Antibody mutations at the surface of a thioesterase domain-containing protein

The target is a thioesterase domain-containing protein from Bacteroidota: MNIEELNNFCKDTLIGHLDIEFLEYGPDFVLARMPVDSKKIQPMGILHGGASLALAETVASVGSYFLVDPEKYAVMGMQVSGNHINPVTGGTVYARAELLHKGTMTHIWDVRIETEDKKPAALIRVTMAVVEKEKLRNK

The starting antibody Fv, with each chain numbered sequentially, is: VH: EVQLQQSGPELVKPGASVKMSCKASGYGVIHVNIHWVKQKPGQGLEWIGYILIKSGKTKYNEKFKGKATLTSDKSSSTAYMELSSLASEDSAVYYCAREYNHSTIGYWGQGTLVTVSA VL: NIMMTQSPSSLAVSAGEKVTMSCKSSQSLYYEYFEYNRLAWYQQKPGQSPKLLIYWASKRQSGVPDRFTGSGSGTDFTLTISSVQAEDLAVYYCHQDYDLNTFGGGTKLEIK

Structure prediction before any mutation:
């Protein structure tokens, strides 16, 4: 699946609703962007922290999906924990997920969210669970 | 992989202008900064500026303001640099380069040689 | 304006030797919250475009041999080649993108 196919696959989901667009990925990283518009602003006029967490989980989930055989395994968010460093009032943010640990049952990602000028916006750690599809109850 | 194709060499006279191109390939490349870098023969690398192809937003090294003008065409995924009022010190190879993973400059074009000759 | 100073300007070594070269910035390149330095190393072989070796001071780009190691923090940075090979003949540049972009003057490595 190339990057264009990935973005088309995500169009009619939360990912597309937030206008998240994947730009590049490799064996241990995923890069995406998200515009900071009225749909992502909290009442005080800055980027909503929850939008940043959703972006981070999105890039980590995609990273883990490409690390497993999707016919045998499902990947799902287990923990998302983050520190919001600087407020963002507009423009676009870029999220870079970097693989820290690839376990048999868990993957750990660091996600750095930056402005266009590469100023730090958030640092988020995501744990992804890797589950065998045969072991999923009621599925 | 080759993601940047630069225009061919230019032989120009003092006082003229030249416009060179950098065609970027790949999905989403219009959302990544394209940098321009000068290298005089036998000398080091000198950063000129960057452009975001989609918006046309630019940043310049102050030394090159008034000398270099960066523009873009998002429909063709192409960045341009125009050098004005050419002089002998402008004779150089000019690289375009794309950012890698929003981290730093990672992918370089083959360079465009500009020779300013009377 | 961040100035980048590389030393030495050139050196010659025999194949198999260890090489160390220095890059110093006029101000700190360290982002405390992300815990990384905005410092990269590039290799330019004769007649070729520059190639990224190291970013964030110590992170090796994919496909770069592990004999290349970046180290340092703040204002002082080092590129080390643990066992130089003939194909390492190049000029090596450091680069900062903490504030705008600046390249160092380069270190030319020759193999005896």
């Amino acid at each position: 699946m190339n990057i264009e196919e990935l973005n088309n696959f995500c169009k009619d989901t939360l990912i597309g609703h937030l206008d998240i667009e994947f730009l590049e990925y490799g064996p241990d990283f995923v890069l995406a962007r998200m515009p900071v518009d009225s749909k992502k602003i909290q009442p005080m006029g800055i980027l909503h922290g929850g939008a940043s967490l959703a972006l981070a989980e999105t890039v980590a989930s995609v990273g883990s999906y490409f690390l497993v055989d999707p016919e045998k395994y499902a990947v799902m968010g287990m923990q998302v924990s983050g520190n919001h460093i600087n407020p963002v009032t507009g423009g676009t943010v870029y999220a870079r997920a970097e693989l820290l640990h690839k376990g048999t049952m868990t993957h750990i990602w660091d996600v750095r969210i930056e402005t266009e000028d590469k100023k730090p916006a958030a640092l988020i750690r995501v744990t992804m669970a890797v589950v065998e599809k045969e072991k999923l109850r009621n599925k | 992989e080759v993601q940047l194709q630069q225009s061919g060499p230019e032989l120009v006279k003092p006082g003229a202008s030249v416009k060179m191109s950098c065609k970027a390939s790949g999905y989403g490349v219009i959302h990544v900064n394209i940098h321009w870098v000068k290298q005089k023969p036998g000398q080091g690398l000198e950063w000129i500026g960057y452009i975001l192809i989609k918006s046309g937003k630019t940043k310049y090294n102050e030394k090159f303001k008034g000398k270099a003008t960066l523009t873009s065409d998002k429909s063709s995924s192409t960045a341009y640099m125009e050098l004005s009022s050419l002089a002998s010190e402008d004779s150089a190879v000019y690289y375009c380069a794309r950012e890698y993973n929003h981290s730093t400059i990672g992918y370089w074009g083959q360079g465009t040689l500009v020779t300013v000759s009377a | 304006n961040i100035m980048m100073t590389q030393s030495p300007s050139s050196l010659a070594v025999s194949a198999g030797e260890k090489v160390t070269m220095s890059c110093k910035s006029s101000q700190s390149l360290y982002y405390e919250y992300f815990e990384y330095n905005r410092l990269a190393w590039y290799q330019q072989k004769p007649g070729q475009s520059p190639k990224l070796l190291i970013y964030w001071a110590s992170k090796r780009q994919s496909g770069v041999p592990d004999r290349f190691t970046g180290s340092g923090s703040g204002t002082d940075f080092t590129l080390t080649i643990s066992s130089v090979q003939a194909e390492d003949l190049a000029v090596y540049y450091c680069h900062q993108d903490y504030d705008l972009n600046t390249f160092g003057g380069g270190t030319k490595l020759e193999i005896k």

All structures and outcomes here are computed, with each design judged by how its predicted interface scores and none by experiment.

The first trial makes light-chain Phe34Tyr. The phenylalanine lies against the target's Ile85, Arg112, Glu114, Pro120, Ala122 and Leu123. The variant scores below the starting design. Tyrosine keeps most of this packing and hydrogen bonds to the backbone of target Ile113 and Ala122, but those bonds may not repay the cost of taking its hydroxyl out of water.

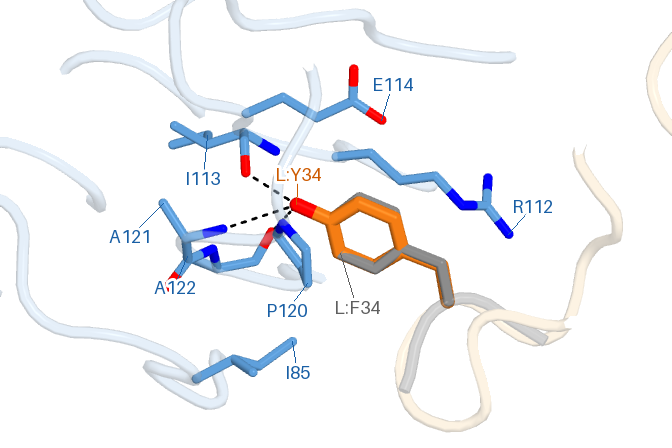
Light-chain Phe34Tyr near target Ile85, Arg112 and Pro120, with the old side chain gray, the new one orange and target residues blue. These views use one predicted model apiece and draw its polar contacts as dashes; some don't hold up in repeat predictions, and the text doesn't count them.

Next, heavy-chain Asn101Tyr is paired with light-chain Tyr36Arg. The asparagine touches target Phe29 and hydrogen bonds to Glu24 and Arg96, while the tyrosine touches target Arg112 and bonds to Glu114. The pair scores about level with the start and is not kept. The new tyrosine rests on target Glu24 and Leu31. The arginine forms a salt bridge with target Glu98 but sits near the positive Arg112, and salt bridges elsewhere disappear, so gains and losses may cancel.

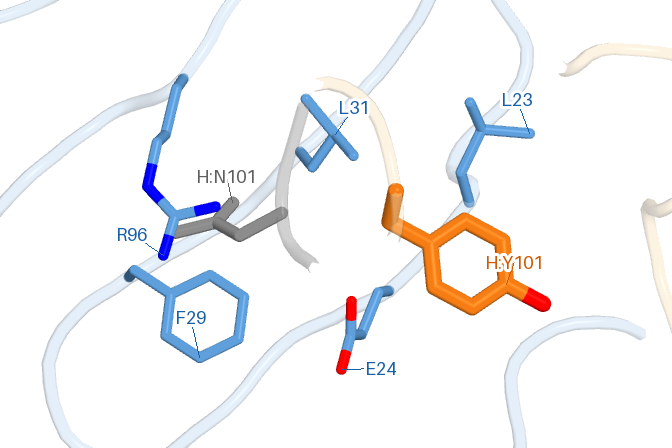
Heavy-chain Asn101Tyr with target Glu24, Phe29, Leu31 and Arg96.

Heavy-chain Tyr27Glu and light-chain Arg38Tyr follow. Tyr27 covers target Ile3, Glu4 and Glu21, and Arg38 makes a salt bridge with target Glu114. This variant comes out far behind in the prediction, with no reliable placement on the target. Plausibly, a glutamate is repelled by the target's two nearby acids while the other mutation removes a useful charge pair, but their effects cannot be separated.

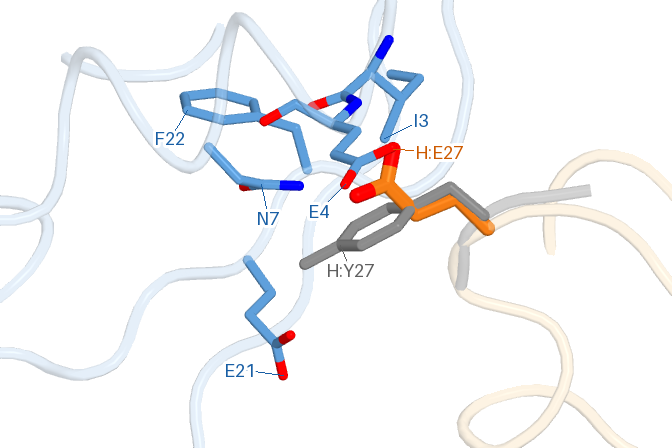
Heavy-chain Tyr27Glu with target Ile3, Glu4 and Glu21.

Heavy-chain Glu99Lys reverses the charge of a residue that forms a salt bridge with target Lys118. It scores far below the start, and its binding geometry is uncertain. The likely cause is that an attraction has become a repulsion between lysines.

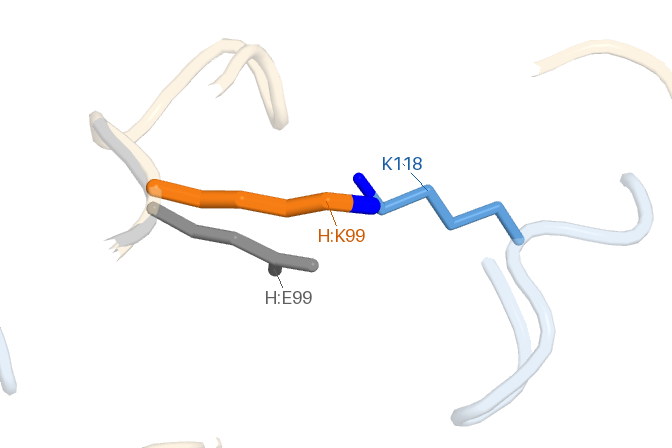
Heavy-chain Glu99Lys, overlaid on the earlier design's pose, beside target Lys118.

Another trial combines heavy-chain His102Ser with light-chain Trp56Asp. The histidine contacts target Leu31, Tyr94 and Lys118 and hydrogen bonds to Glu114; the tryptophan lies against target Arg96. The result is greatly inferior by the score, and no dependable contacts can be read from it. Replacing both rings with short polar groups probably leaves too much of the surface unfilled.

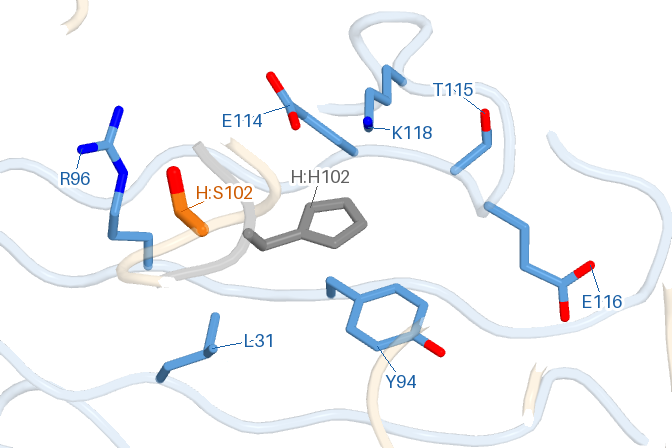
Heavy-chain His102Ser with target Leu31, Tyr94, Glu114 and Lys118.

Heavy-chain Tyr27His is then tried with heavy-chain Asn101Tyr. The original side chains hydrogen bond to target Glu21 and Arg96, respectively. The pair comes out behind the starting design. Histidine still touches target Ile3 and Glu4 but loses Glu21, and the new tyrosine meets target Phe29 and Arg96 without hydrogen bonds. Heavy-chain His102 also loses its bond to target Glu114. Since Asn101Tyr is tolerated in the earlier pairing, suspicion falls on Tyr27His, although neither is tested alone.

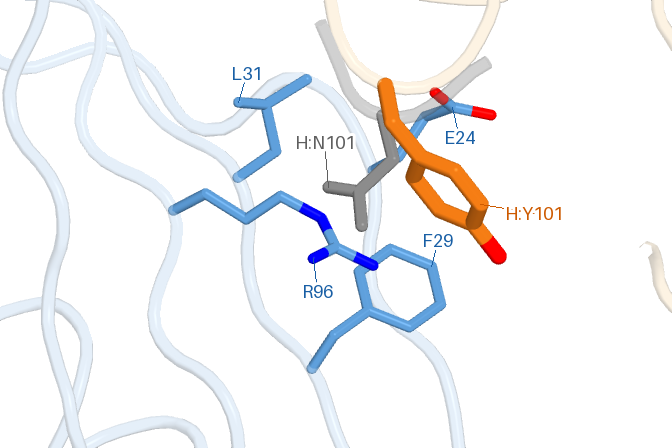
Heavy-chain Asn101Tyr beside target Glu24, Phe29 and Arg96.

Heavy-chain Thr104Val exchanges a hydroxyl for a methyl at a CDR-H3 position that only grazes target Lys118. It scores above the start and becomes the best design so far. Valine makes no lasting target contact. Elsewhere, light-chain Tyr31 gains a hydrogen bond to the backbone of target Lys118, and heavy-chain Lys57 loses its salt bridge with target Glu116. These contacts do not clearly explain the gain, which may reflect a change in loop shape.

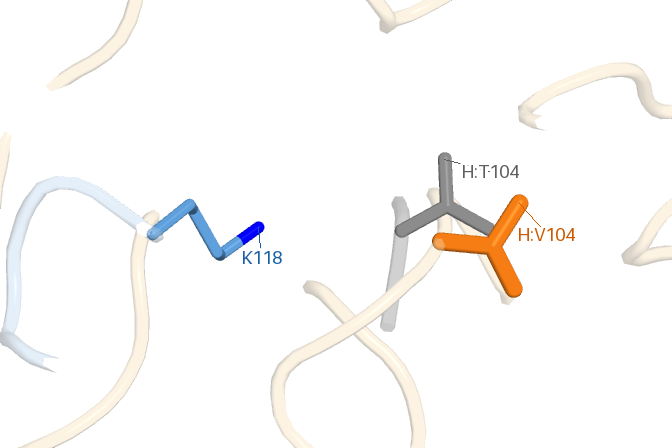
Heavy-chain Thr104Val beside target Lys118.

With the valine carried forward, heavy-chain His31Met is combined with light-chain Phe34Gln. His31 rests on target Leu23 and Arg33, and Phe34 on target Arg112, Glu114, Pro120 and Leu123. The variant falls far behind the best design so far. Methionine preserves the histidine's contacts and adds target Glu21. Glutamine hydrogen bonds to target Glu114 and the Lys118 backbone but packs only against Pro120. Lost aromatic packing is a plausible cause, though methionine may contribute.

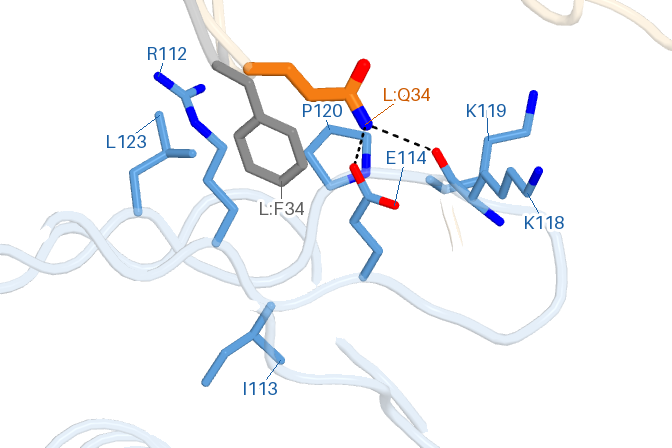
Light-chain Phe34Gln with target Arg112, Glu114, Pro120 and Leu123.

The next mutations are heavy-chain His31Tyr and His102Arg. His31 touches target Leu23 and Arg33, while His102 sits among target Leu31, Tyr94, Glu114, Glu116 and Lys118. Together they are superior by the score, and both are kept. Tyrosine adds packing against target Tyr94 and a hydrogen bond to Arg33. Arginine retains contact with target Leu31 and Tyr94, forms a salt bridge with Glu114 and bonds to the Glu116 backbone. Its hydrocarbon stem and charged tip seem suited to a site where nonpolar surface adjoins acids.

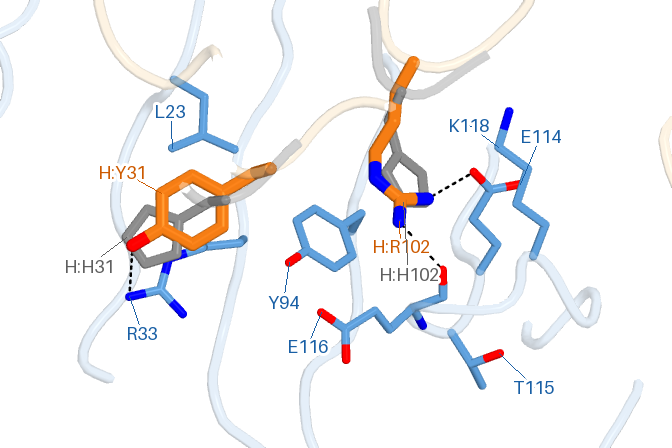
Heavy-chain His102Arg and His31Tyr with target Leu23, Arg33, Tyr94, Glu114 and Glu116.

Heavy-chain Arg102Phe then puts an aromatic ring in place of the arginine paired with target Glu114. It scores below the best design so far. The ring packs broadly, against target Leu31, Tyr94, Glu114, Glu116 and Lys118, but cannot make the salt bridge or the bond to the Glu116 backbone. Packing alone apparently does not replace those polar interactions.

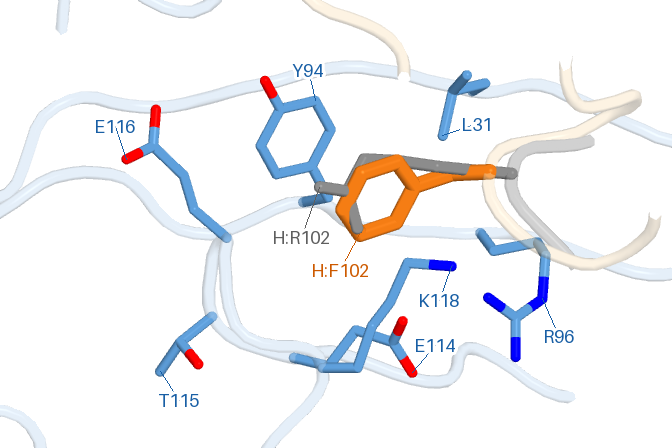
Heavy-chain Arg102Phe with target Leu31, Tyr94, Glu114 and Glu116.

Heavy-chain Tyr31His restores the original residue where tyrosine contacts target Leu23, Arg33 and Tyr94. The score is essentially unchanged, and tyrosine stays. Histidine covers the same residues, hydrogen bonding to target Tyr94 instead of Arg33. Either ring appears adequate, which points to heavy-chain His102Arg as the main source of the earlier paired gain.

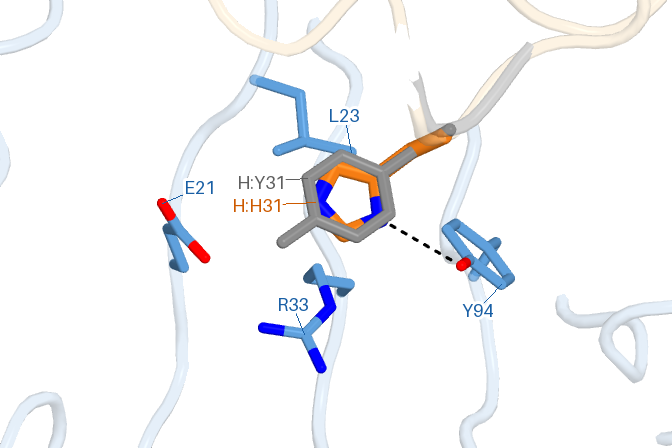
Heavy-chain Tyr31His with target Leu23, Arg33 and Tyr94.

Light-chain Tyr31Phe removes the hydroxyl from a CDR-L1 residue that now only brushes target Lys118 and Pro120. The prediction is roughly a tie, and the mutation is not adopted. Phenylalanine settles against target Pro120, and the hydroxyl seems to matter little in this design.

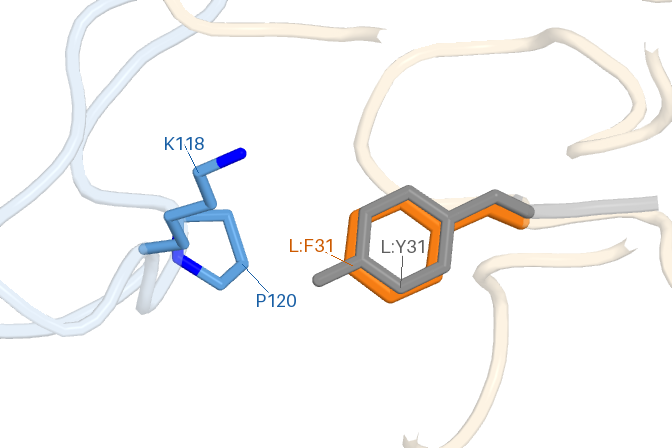
Light-chain Tyr31Phe beside target Lys118 and Pro120.

Heavy-chain Val32Phe and Ser103Thr are tried together. The valine, in CDR-H1, scarcely reaches target Leu31, and the serine, in CDR-H3, lies against target Arg96. The pair comes out ahead in the prediction and is carried forward. Phenylalanine spans target Leu23, Glu24 and Leu31, while threonine keeps the Arg96 contact. Target Arg96 also gains packing from light-chain Trp56 and a backbone hydrogen bond from heavy-chain Arg102. The larger ring probably fills spare room over the target's strands, although threonine may share the credit.

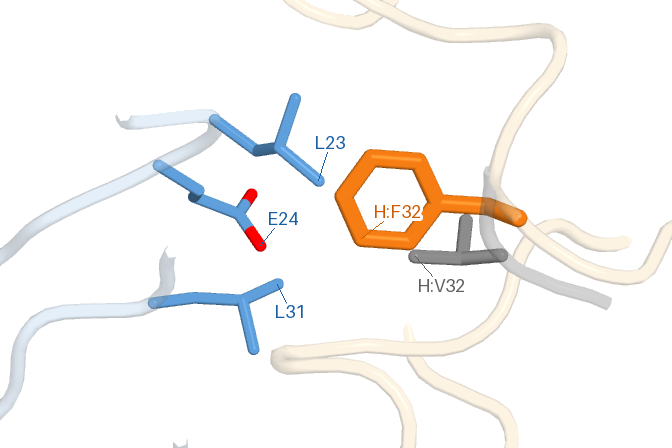
Heavy-chain Val32Phe with target Leu23, Glu24 and Leu31.

Heavy-chain Tyr31Phe and Arg102Ile alter a tyrosine that hydrogen bonds to target Arg33 and an arginine that engages target Glu114 and Glu116. By the score, this variant is inferior to the best design so far. Phenylalanine still covers target Leu23, Arg33 and Tyr94, and isoleucine still meets target Leu31 and Tyr94, but the polar side-chain bonds are gone. As with Arg102Phe, the missing salt bridge is a likely contributor.

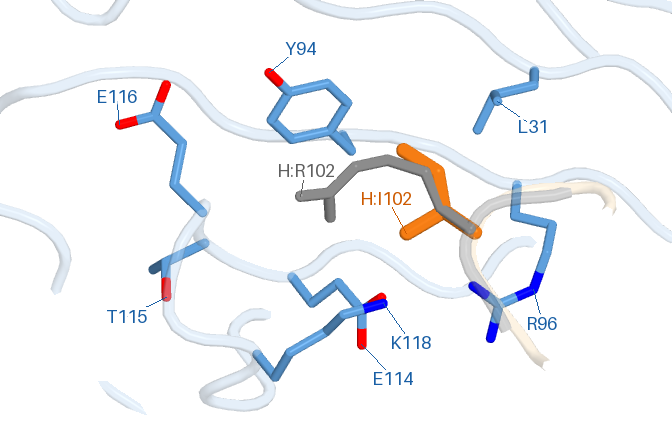
Heavy-chain Arg102Ile with target Leu31, Tyr94, Glu114 and Glu116.

Heavy-chain Tyr27Gly is paired with heavy-chain Leu52His. The tyrosine lies across target Ile3, Glu4, Glu21 and Leu23 and hydrogen bonds to Asn7 and Glu21; the leucine, in CDR-H2, touches target Glu116. The pair scores below the best design so far. Glycine retains only a glancing contact with target Leu23, and histidine finds no steady partner, so lost packing at either site could be responsible.

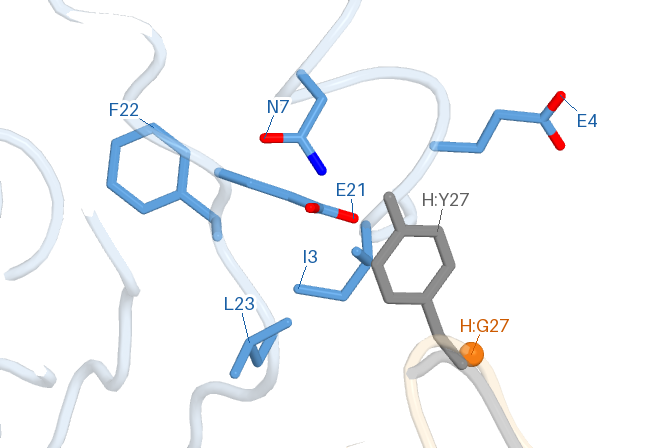
Heavy-chain Tyr27Gly with target Ile3, Glu4, Asn7, Glu21 and Leu23.

The best design overall carries heavy-chain His31Tyr, Val32Phe, His102Arg, Ser103Thr and Thr104Val, with the light chain unchanged. It scores far above the start, and its interface is predicted with confidence.

Its sequence is: VH: EVQLQQSGPELVKPGASVKMSCKASGYGVIYFNIHWVKQKPGQGLEWIGYILIKSGKTKYNEKFKGKATLTSDKSSSTAYMELSSLASEDSAVYYCAREYNRTVIGYWGQGTLVTVSA VL: NIMMTQSPSSLAVSAGEKVTMSCKSSQSLYYEYFEYNRLAWYQQKPGQSPKLLIYWASKRQSGVPDRFTGSGSGTDFTLTISSVQAEDLAVYYCHQDYDLNTFGGGTKLEIK

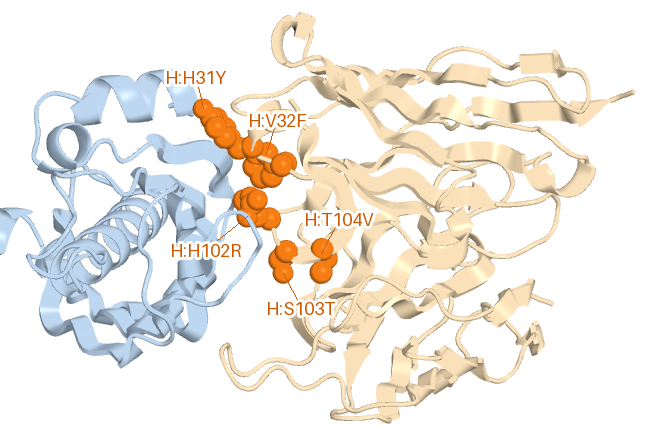
The whole final complex, with the target pale blue, the binder pale orange and side chains that differ from the start as orange spheres.

Against this target, the predictions favor aromatic packing combined with matched charges. In CDR-H1 they favor heavy-chain Tyr27 over target Ile3, Glu4 and Glu21, and either tyrosine or histidine at heavy-chain position 31 against target Leu23, Arg33 and Tyr94. Heavy-chain Phe32, over target Leu23 and Leu31, is favored in company with heavy-chain Thr103. At light-chain position 34, beside target Arg112 and Pro120, phenylalanine is preferred even to tyrosine. In CDR-H3, the favored residues are heavy-chain Arg102 facing target Glu114, heavy-chain Glu99 facing target Lys118, and heavy-chain Val104, which seems to act indirectly.

The predictions argue against a positive charge at heavy-chain position 99, a purely nonpolar side chain at heavy-chain position 102, and added polarity at light-chain position 34, even when it brings new hydrogen bonds. Less certainly, because the evidence comes from paired mutations, they also discourage shrinking heavy-chain Tyr27 or light-chain Trp56 and replacing light-chain Arg38 or heavy-chain Leu52.